# A nanobody against an HTH domain protein from Limosilactobacillus

The target sequence: MSEEQLALFNLPTIDQQAVKGETNIERKVLRLLPYGSENPISRSRVADALGVDVRAVSNIIARLTNEGVPIGMDNGYYLISTEEELQRTYTNIRTSGLSMMMRAERLKQNYYNQFKDTKKAVHAD

The starting nanobody: QVQLQESGGGLVQAGGSLRLSCAASGNIEEVFVGGWYRQAPGKERELVAGIAYDGSTAYADSVKGRFTISRDNAKNTVYLQMNSLKPEDTAVYYCAVLGLSSGPTPKYRYYWGQGTQVTVSS

Modelled complex:
Amino acid sequence: MSEEQLALFNLPTIDQQAVKGETNIERKVLRLLPYGSENPISRSRVADALGVDVRAVSNIIARLTNEGVPIGMDNGYYLISTEEELQRTYTNIRTSGLSMMMRAERLKQNYYNQFKDTKKAVHAD
Amino acid sequence: QVQLQESGGGLVQAGGSLRLSCAASGNIEEVFVGGWYRQAPGKERELVAGIAYDGSTAYADSVKGRFTISRDNAKNTVYLQMNSLKPEDTAVYYCAVLGLSSGPTPKYRYYWGQGTQVTVSS
Repeated sequence: MSEEQLALFNLPTIDQQAVKGETNIERKVLRLLPYGSENPISRSRVADALGVDVRAVSNIIARLTNEGVPIGMDNGYYLISTEEELQRTYTNIRTSGLSMMMRAERLKQNYYNQFKDTKKAVHAD
Repeated sequence: QVQLQESGGGLVQAGGSLRLSCAASGNIEEVFVGGWYRQAPGKERELVAGIAYDGSTAYADSVKGRFTISRDNAKNTVYLQMNSLKPEDTAVYYCAVLGLSSGPTPKYRYYWGQGTQVTVSS
């Protein structure tokens, strides 16, 4: 990060007040989540309750998960309450990650197969 | 530091009732979820009941209709009313809360009680 970015990022009063005015968005999400998977809350309902778009909700959920909150993600969001819910959520995320990794490799392979005249000249392997 | 004070366990005859309490205190900014788990000798720990911020609840099938979880947000306390107790309810009961810690680096984490014994004699 450049020193100019650090200086702008550390601009004192206005940025700090804006961040403080919005610091509780994660807490607002947590207050909406049910315990257990019987009645999950949809991403769009969370978005509507908070007045944000669905991508912002996805980002907040990801941050909470990375901060240690066990959030289940099947048919909506909920707080994981049982090992079965943990296993379902873990399996779904892991399977999606593996699929994305495989898709990335196929994308690379398909591109080089279709554009070989240029890449073959560079790719002696 | 966050401390969970569990109380209300003990010995009771089948068909009786107990009320468990779990009060969170210390460096805790907010409690979002409370729950009770239990572990009998030789068995894995299992969820008994949980309660979300909005008051919605979850129960293990084995306790539905007999146990009631509730919370008092002003006291940061979670309760478990256990009615129609059976010998198979005998276990150590653990309180758990999902909370946000106080201080310069607030963190979300589950806090756990040390457990309270519930023994139901036949």

The site comprised helical target residues, including Glu26, Arg27, Leu30 and Arg31, a loop carrying Pro34 and Tyr35, and a hydrophobic patch around Val69, Pro70 and Leu79. The binder's CDR1 and CDR2 faced the arginines and the loop, while CDR3 covered the patch. Numbering runs sequentially along each chain and follows no antibody scheme.

Nothing was measured in the lab: the structures and the call on each mutant came from a prediction model's assessment of the interface. Each mutant was compared with the parent sequence, meaning the best design up to that point.

## The arginine helix and its surroundings

Y53D, in CDR2, made the nanobody much less likely to bind, by the model. The binder's Tyr53 had packed against the target's Arg31, and with aspartate there was no reliable pose. A carboxylate can pair with arginine, but this position seemed to need the broad surface of a ring.

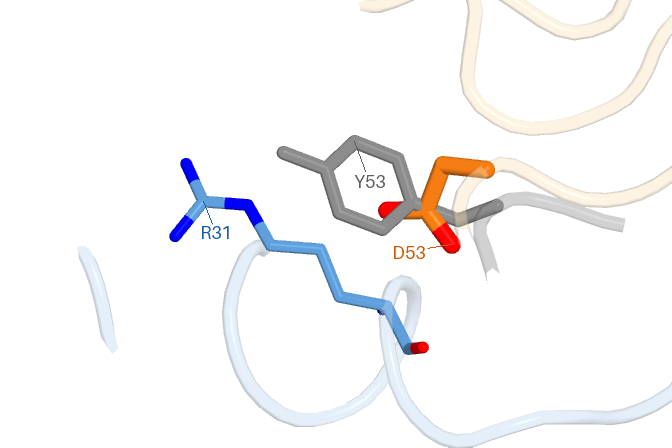
Y53D laid onto the parent's pose, with the old side chain in gray, the new one in orange and the target's Arg31 in blue. Each close-up shows one of several predicted models, with close polar atoms joined by dashes; the description keeps to bonds found in a majority of the models.

With E30Y, in CDR1, the predicted chance of binding fell sharply. The binder's Glu30 had packed on the target's Arg27 and formed salt bridges with both Arg27 and Arg31. The model could not place the mutant with confidence, plausibly because neutral tyrosine could not replace those charge pairs.

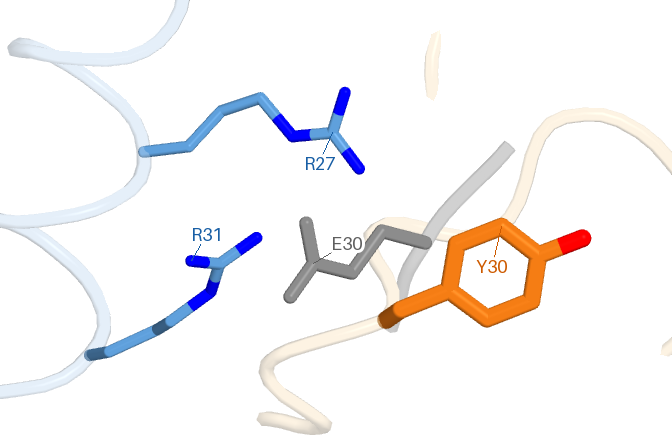
E30Y laid onto the parent's pose, beside the target's Arg27 and Arg31.

Y53D combined with A58V was far less likely to bind in the model. The binder's Ala58 had only grazed the target's Tyr35, and no dependable pose emerged to show what valine did. Y53D had been as damaging alone, so all that could be said of Val58 was that it offered no rescue.

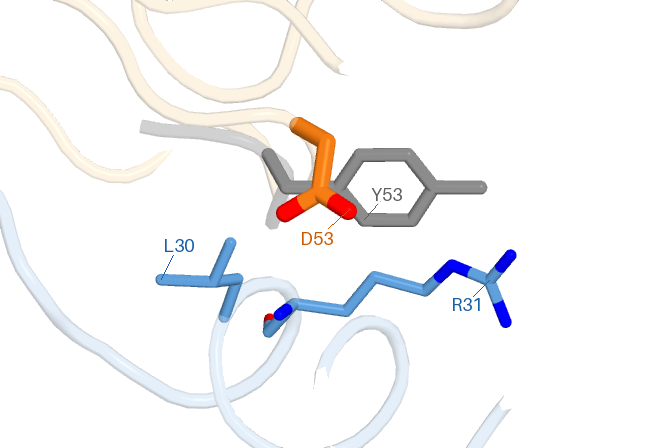
Y53D laid onto the parent's pose, near the target's Leu30 and Arg31.

The pair E29H and Y110L left the nanobody less likely to bind, according to the model. The binder's Glu29 had made a salt bridge with the target's Arg27, and its Tyr110, in CDR3, had rested on the target's Pro70. One change removed a charge and the other a ring suited to stacking on proline. The pose became uncertain, and either could have been responsible.

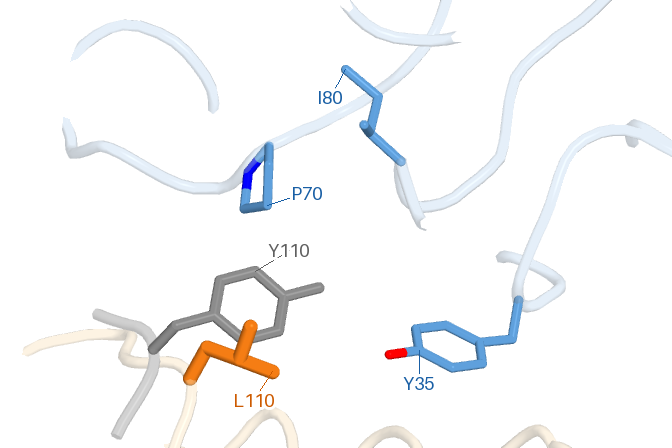
Y110L with the target's Tyr35, Pro70 and Ile80.

## CDR2 along Arg31 and the following loop

D54N together with K107R was more likely to bind, by the model, and became the parent sequence. The binder's Asp54 had hardly reached the target's Arg31, whereas Asn54 hydrogen-bonded to the backbone of the target's Leu32. An amide can donate a hydrogen bond, which a carboxylate cannot. Neither lysine nor arginine at binder position 107 made a steady contact at this stage, but the changes were never separated, so the gain belonged to the pair.

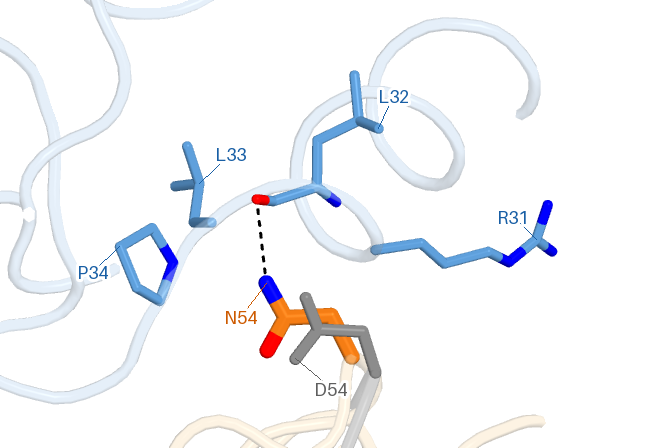
D54N beside the target's Arg31, Leu32, Leu33 and Pro34.

The model rated A52Y with Y53W much less likely to bind. The binder's Ala52 had fitted against the target's Pro34 and Tyr35, and its Tyr53 against Arg31. Both side chains grew and no convincing pose remained, which suggested crowding.

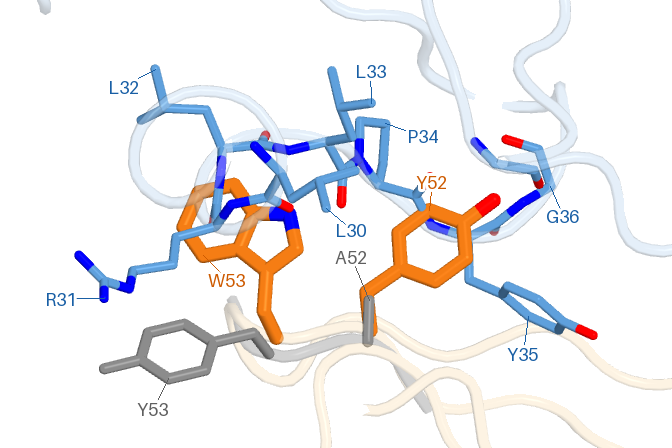
A52Y and Y53W laid onto the parent's pose, with target residues Leu30 through Gly36 and Leu79.

Y53W alone was about as likely to bind as the parent sequence in the model, and was not kept. Tryptophan packed on the target's Arg31 as tyrosine had, and the binder's Glu29 added packing on Arg27. The previous loss therefore pointed to Tyr52 in the binder, alone or in combination with its larger neighbour.

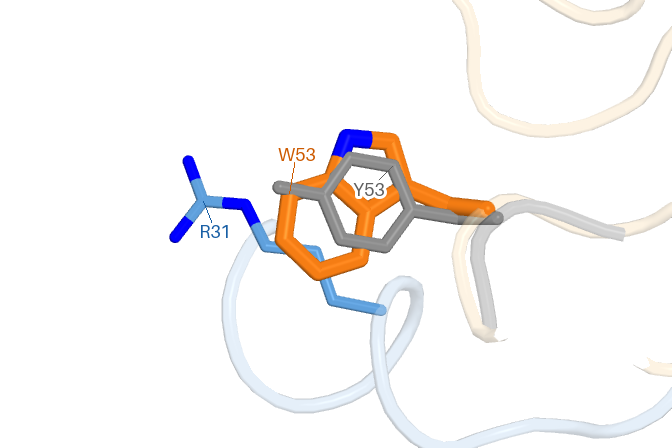
Y53W against the target's Arg31.

A58N raised the modelled likelihood of binding and joined D54N and K107R in the parent sequence. Where alanine had packed on the target's Tyr35, asparagine hydrogen-bonded to that residue's backbone, probably a good use of an exposed peptide group in the loop. The binder's Leu98 and Tyr110 also gained packing on the target's Leu79 and Tyr35, respectively. Meanwhile its Ala52 left Tyr35, its Ser56 left Pro34, and its Asn54 lost the bond to Leu32, so that bond was evidently dispensable.

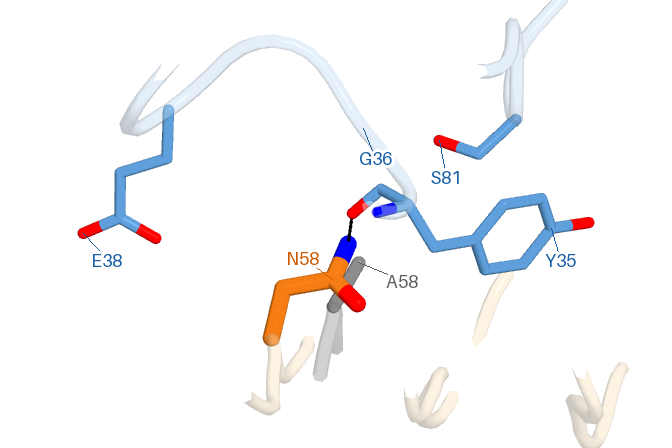
A58N with the target's Tyr35, Gly36, Glu38 and Ser81.

On this new parent sequence, Y53D was again far less likely to bind, by the model. The ring on the target's Arg31 was gone, and with it any trustworthy pose. The binder's Asn58 did not compensate.

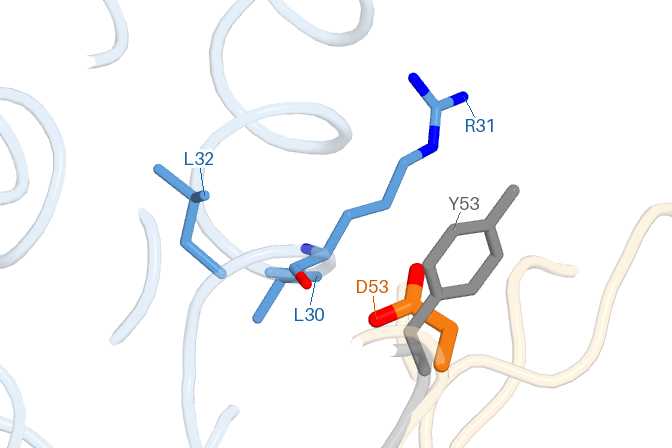
Y53D laid onto the parent's pose, near the target's Leu30, Arg31 and Leu32.

Y53W, in the same background, came out less likely to bind in the prediction. Tryptophan still lay on the target's Arg31, but other contacts rearranged. The binder's Leu47 moved from the target's Thr82 to Tyr35, its Ala52 and Asn54 regained their earlier contacts, and its Tyr110 lost Tyr35. Perhaps the larger ring disturbed the arrangement that came with Asn58, since it had been neutral before.

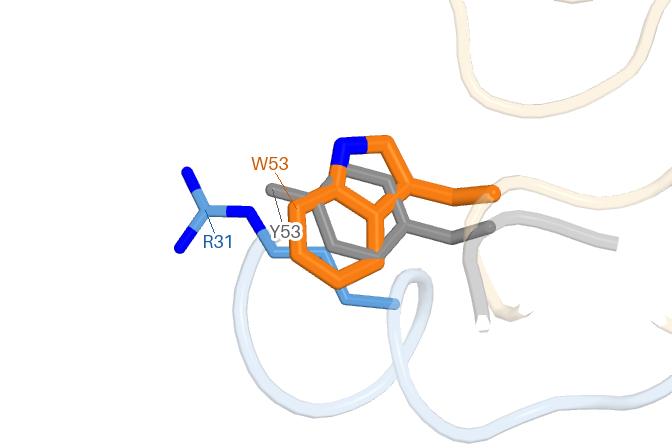
Y53W on the target's Arg31.

## Around the arginines, Pro34 and Tyr35

Predicted binding became much less likely with E30F and G35S. In place of Glu30's two salt bridges, the binder's Phe30 merely brushed the target's Glu22 and Arg31. The binder's Ser35 packed on the target's Tyr35, which glycine had scarcely touched. Among other shifts, the binder's Tyr53 gained a hydrogen bond to Arg31, while its Tyr108 and Tyr110 lost packing on Glu26 and Tyr35, respectively. The missing charge was a likely cause, given E30Y, though serine was never tested alone.

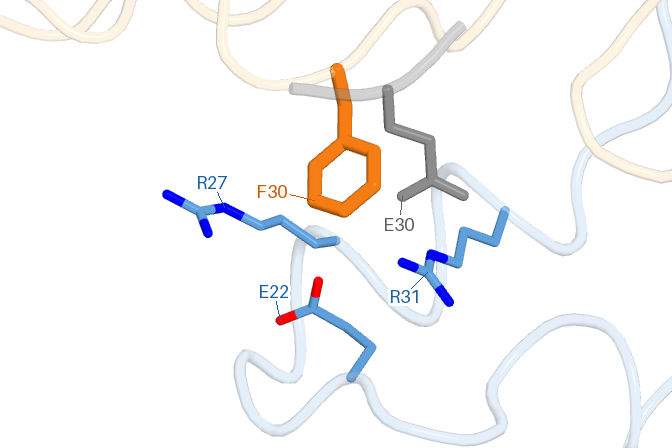
E30F among the target's Glu22, Arg27 and Arg31.

F32V with G50D was also far less likely to bind, as the model judged it, and had no well-defined pose. The binder's Phe32 had spanned the target's Arg27, Leu30 and Arg31, a surface valine is probably too small to cover. Aspartate at binder position 50 put a charge where glycine had just met the target's Tyr35. Their separate effects could not be told apart.

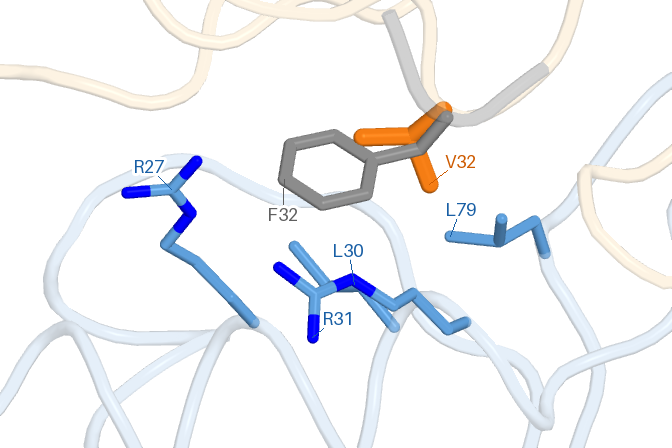
F32V laid onto the parent's pose, with the target's Arg27, Leu30, Arg31 and Leu79.

S56N left the predicted chance of binding essentially unchanged and was not carried forward. Neither side chain kept a consistent contact with the target, so the amide apparently had no partner.

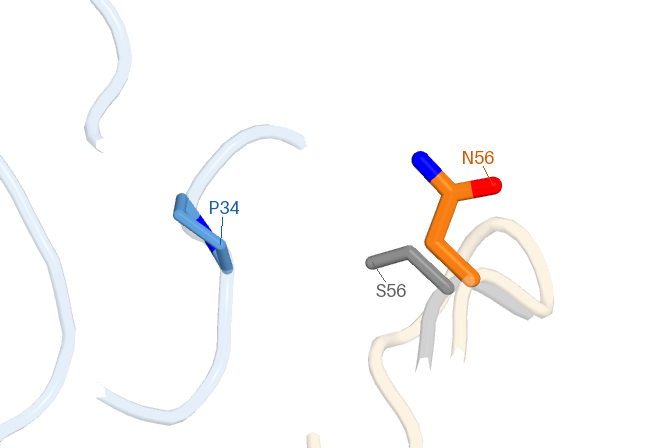
S56N near the target's Pro34.

By the model, E30R was much less likely to bind. The binder's Arg30 found a salt bridge with the target's Glu22, but put positive charge beside Arg27 and Arg31, the former partners of Glu30. The binder's Leu98 and Leu100 lost their packing, and its Tyr108 exchanged a hydrogen bond to the target's Glu26 for a backbone bond with Glu67. Like both aromatic replacements, this suggested that the position needed its negative charge.

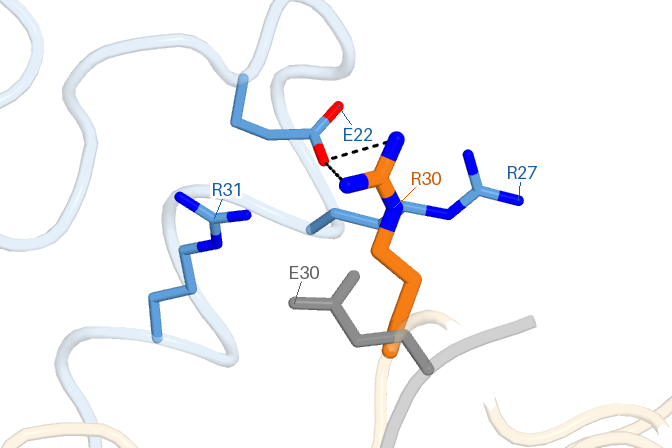
E30R with the target's Glu22, Arg27 and Arg31, the old binder laid onto the new pose.

G35W sharply lowered the computed likelihood of binding. Tryptophan packed on and hydrogen-bonded to the target's Tyr35, far more than glycine had done, but the pose shifted. Although CDR2 gained contacts with Tyr35, the binder's Phe32 came off Arg31, and its framework Tyr37 lost hydrogen bonds to Tyr35 and the Ser81 backbone. The indole seemed to make room for itself at the expense of more useful contacts.

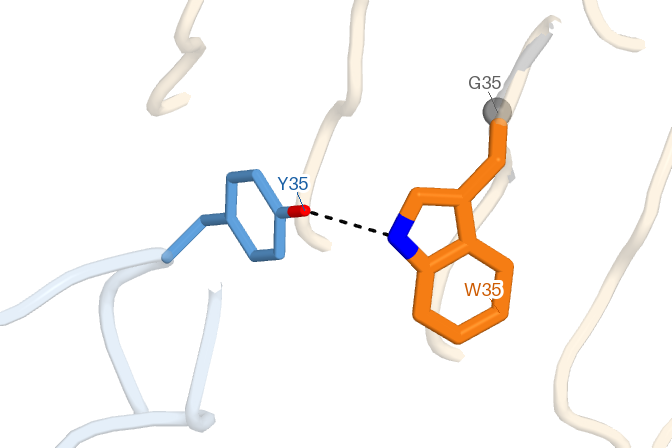
G35W at the target's Tyr35, with the old binder laid onto the new pose.

## CDR3 and the hydrophobic patch

The mutant carrying S56R and L98F was less likely to bind, by the model. The binder's Arg56 only skimmed the target's Leu32, Pro34 and Asn39, while its Phe98 extended leucine's contact with Leu79 to Leu30 and Val69. The binder's Tyr110 gained a hydrogen bond to the target's Ile80 backbone, and its Tyr108 lost packing on Glu67. These contacts did not clearly explain the decline, and neither change was isolated.

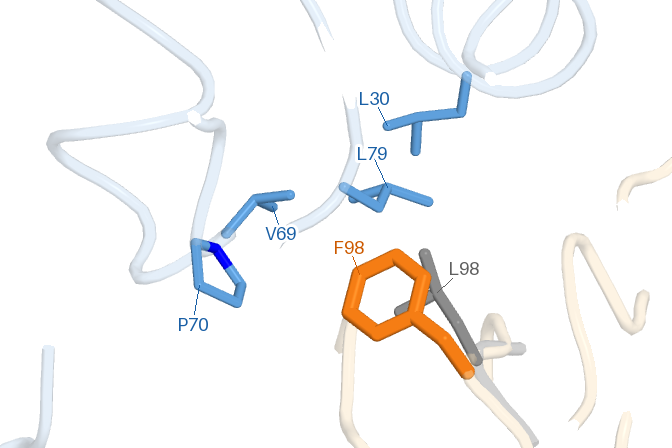
L98F among the target's Leu30, Val69, Pro70 and Leu79.

With P106L, binding was predicted to be about as likely as before, and the parent sequence stayed. Leucine preserved proline's backbone hydrogen bond with the target's Ala18 and added packing on Lys20. A main-chain contact can survive a side-chain swap, and the extra packing brought no evident benefit.

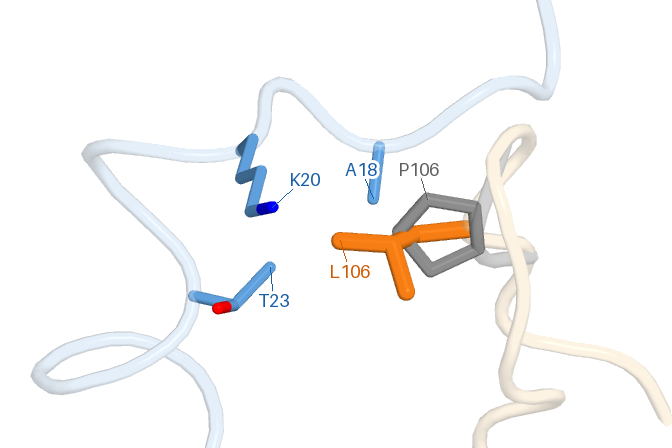
P106L with the target's Ala18, Lys20 and Thr23.

## What this target wants from a binder

The best design carried D54N, A58N and K107R. The model rated it far more likely to bind than the starting nanobody, although confidence in its interface was only moderate.

Its sequence: QVQLQESGGGLVQAGGSLRLSCAASGNIEEVFVGGWYRQAPGKERELVAGIAYNGSTNYADSVKGRFTISRDNAKNTVYLQMNSLKPEDTAVYYCAVLGLSSGPTPRYRYYWGQGTQVTVSS

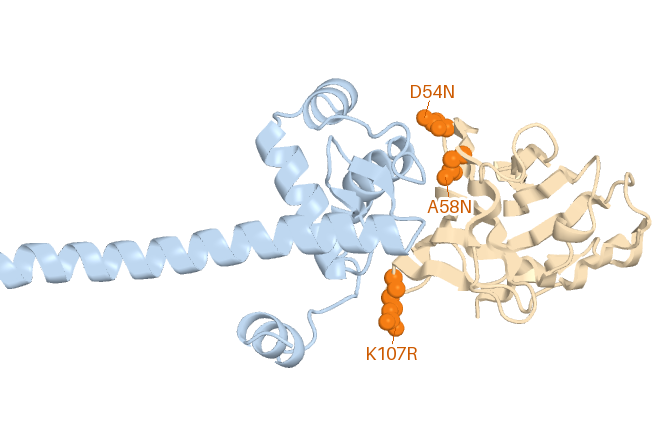
The final complex, with the target in pale blue, the binder in pale orange and the side chains that differ from the start as orange spheres.

At the target's Arg27 and Arg31, the predictions favor negative charge alongside aromatic packing. The clearest preferences were glutamate at binder position 30 and a ring at 53, with tyrosine safer than tryptophan. The binder's Glu29 and Phe32 also engaged this helix, but were changed only in pairs.

Along the target's Pro34 and Tyr35, they favor asparagine at binder position 58 to meet the backbone, glycine at 35 and probably a small residue at 52. This arrangement preserved the hydrogen bonds of the binder's Tyr37. Asn54 and Arg107 were supported only together, with Arg107 packing on the target's Gln17 in the final model.

In CDR3, the favored design kept Leu98 on the target's Leu79, Leu100 on Arg27 and Tyr110 on Tyr35 and Pro70. Its Tyr108, never varied, hydrogen-bonded to the target's Glu26 and packed broadly, including on Leu30, Leu64 and Val69. Binder positions 56 and 106 each tolerated a change without gain.

The predictions argue against aromatic or positive residues at binder position 30, aspartate at 53, and bulk that buys a contact with the target's Tyr35 by displacing the rest of the interface.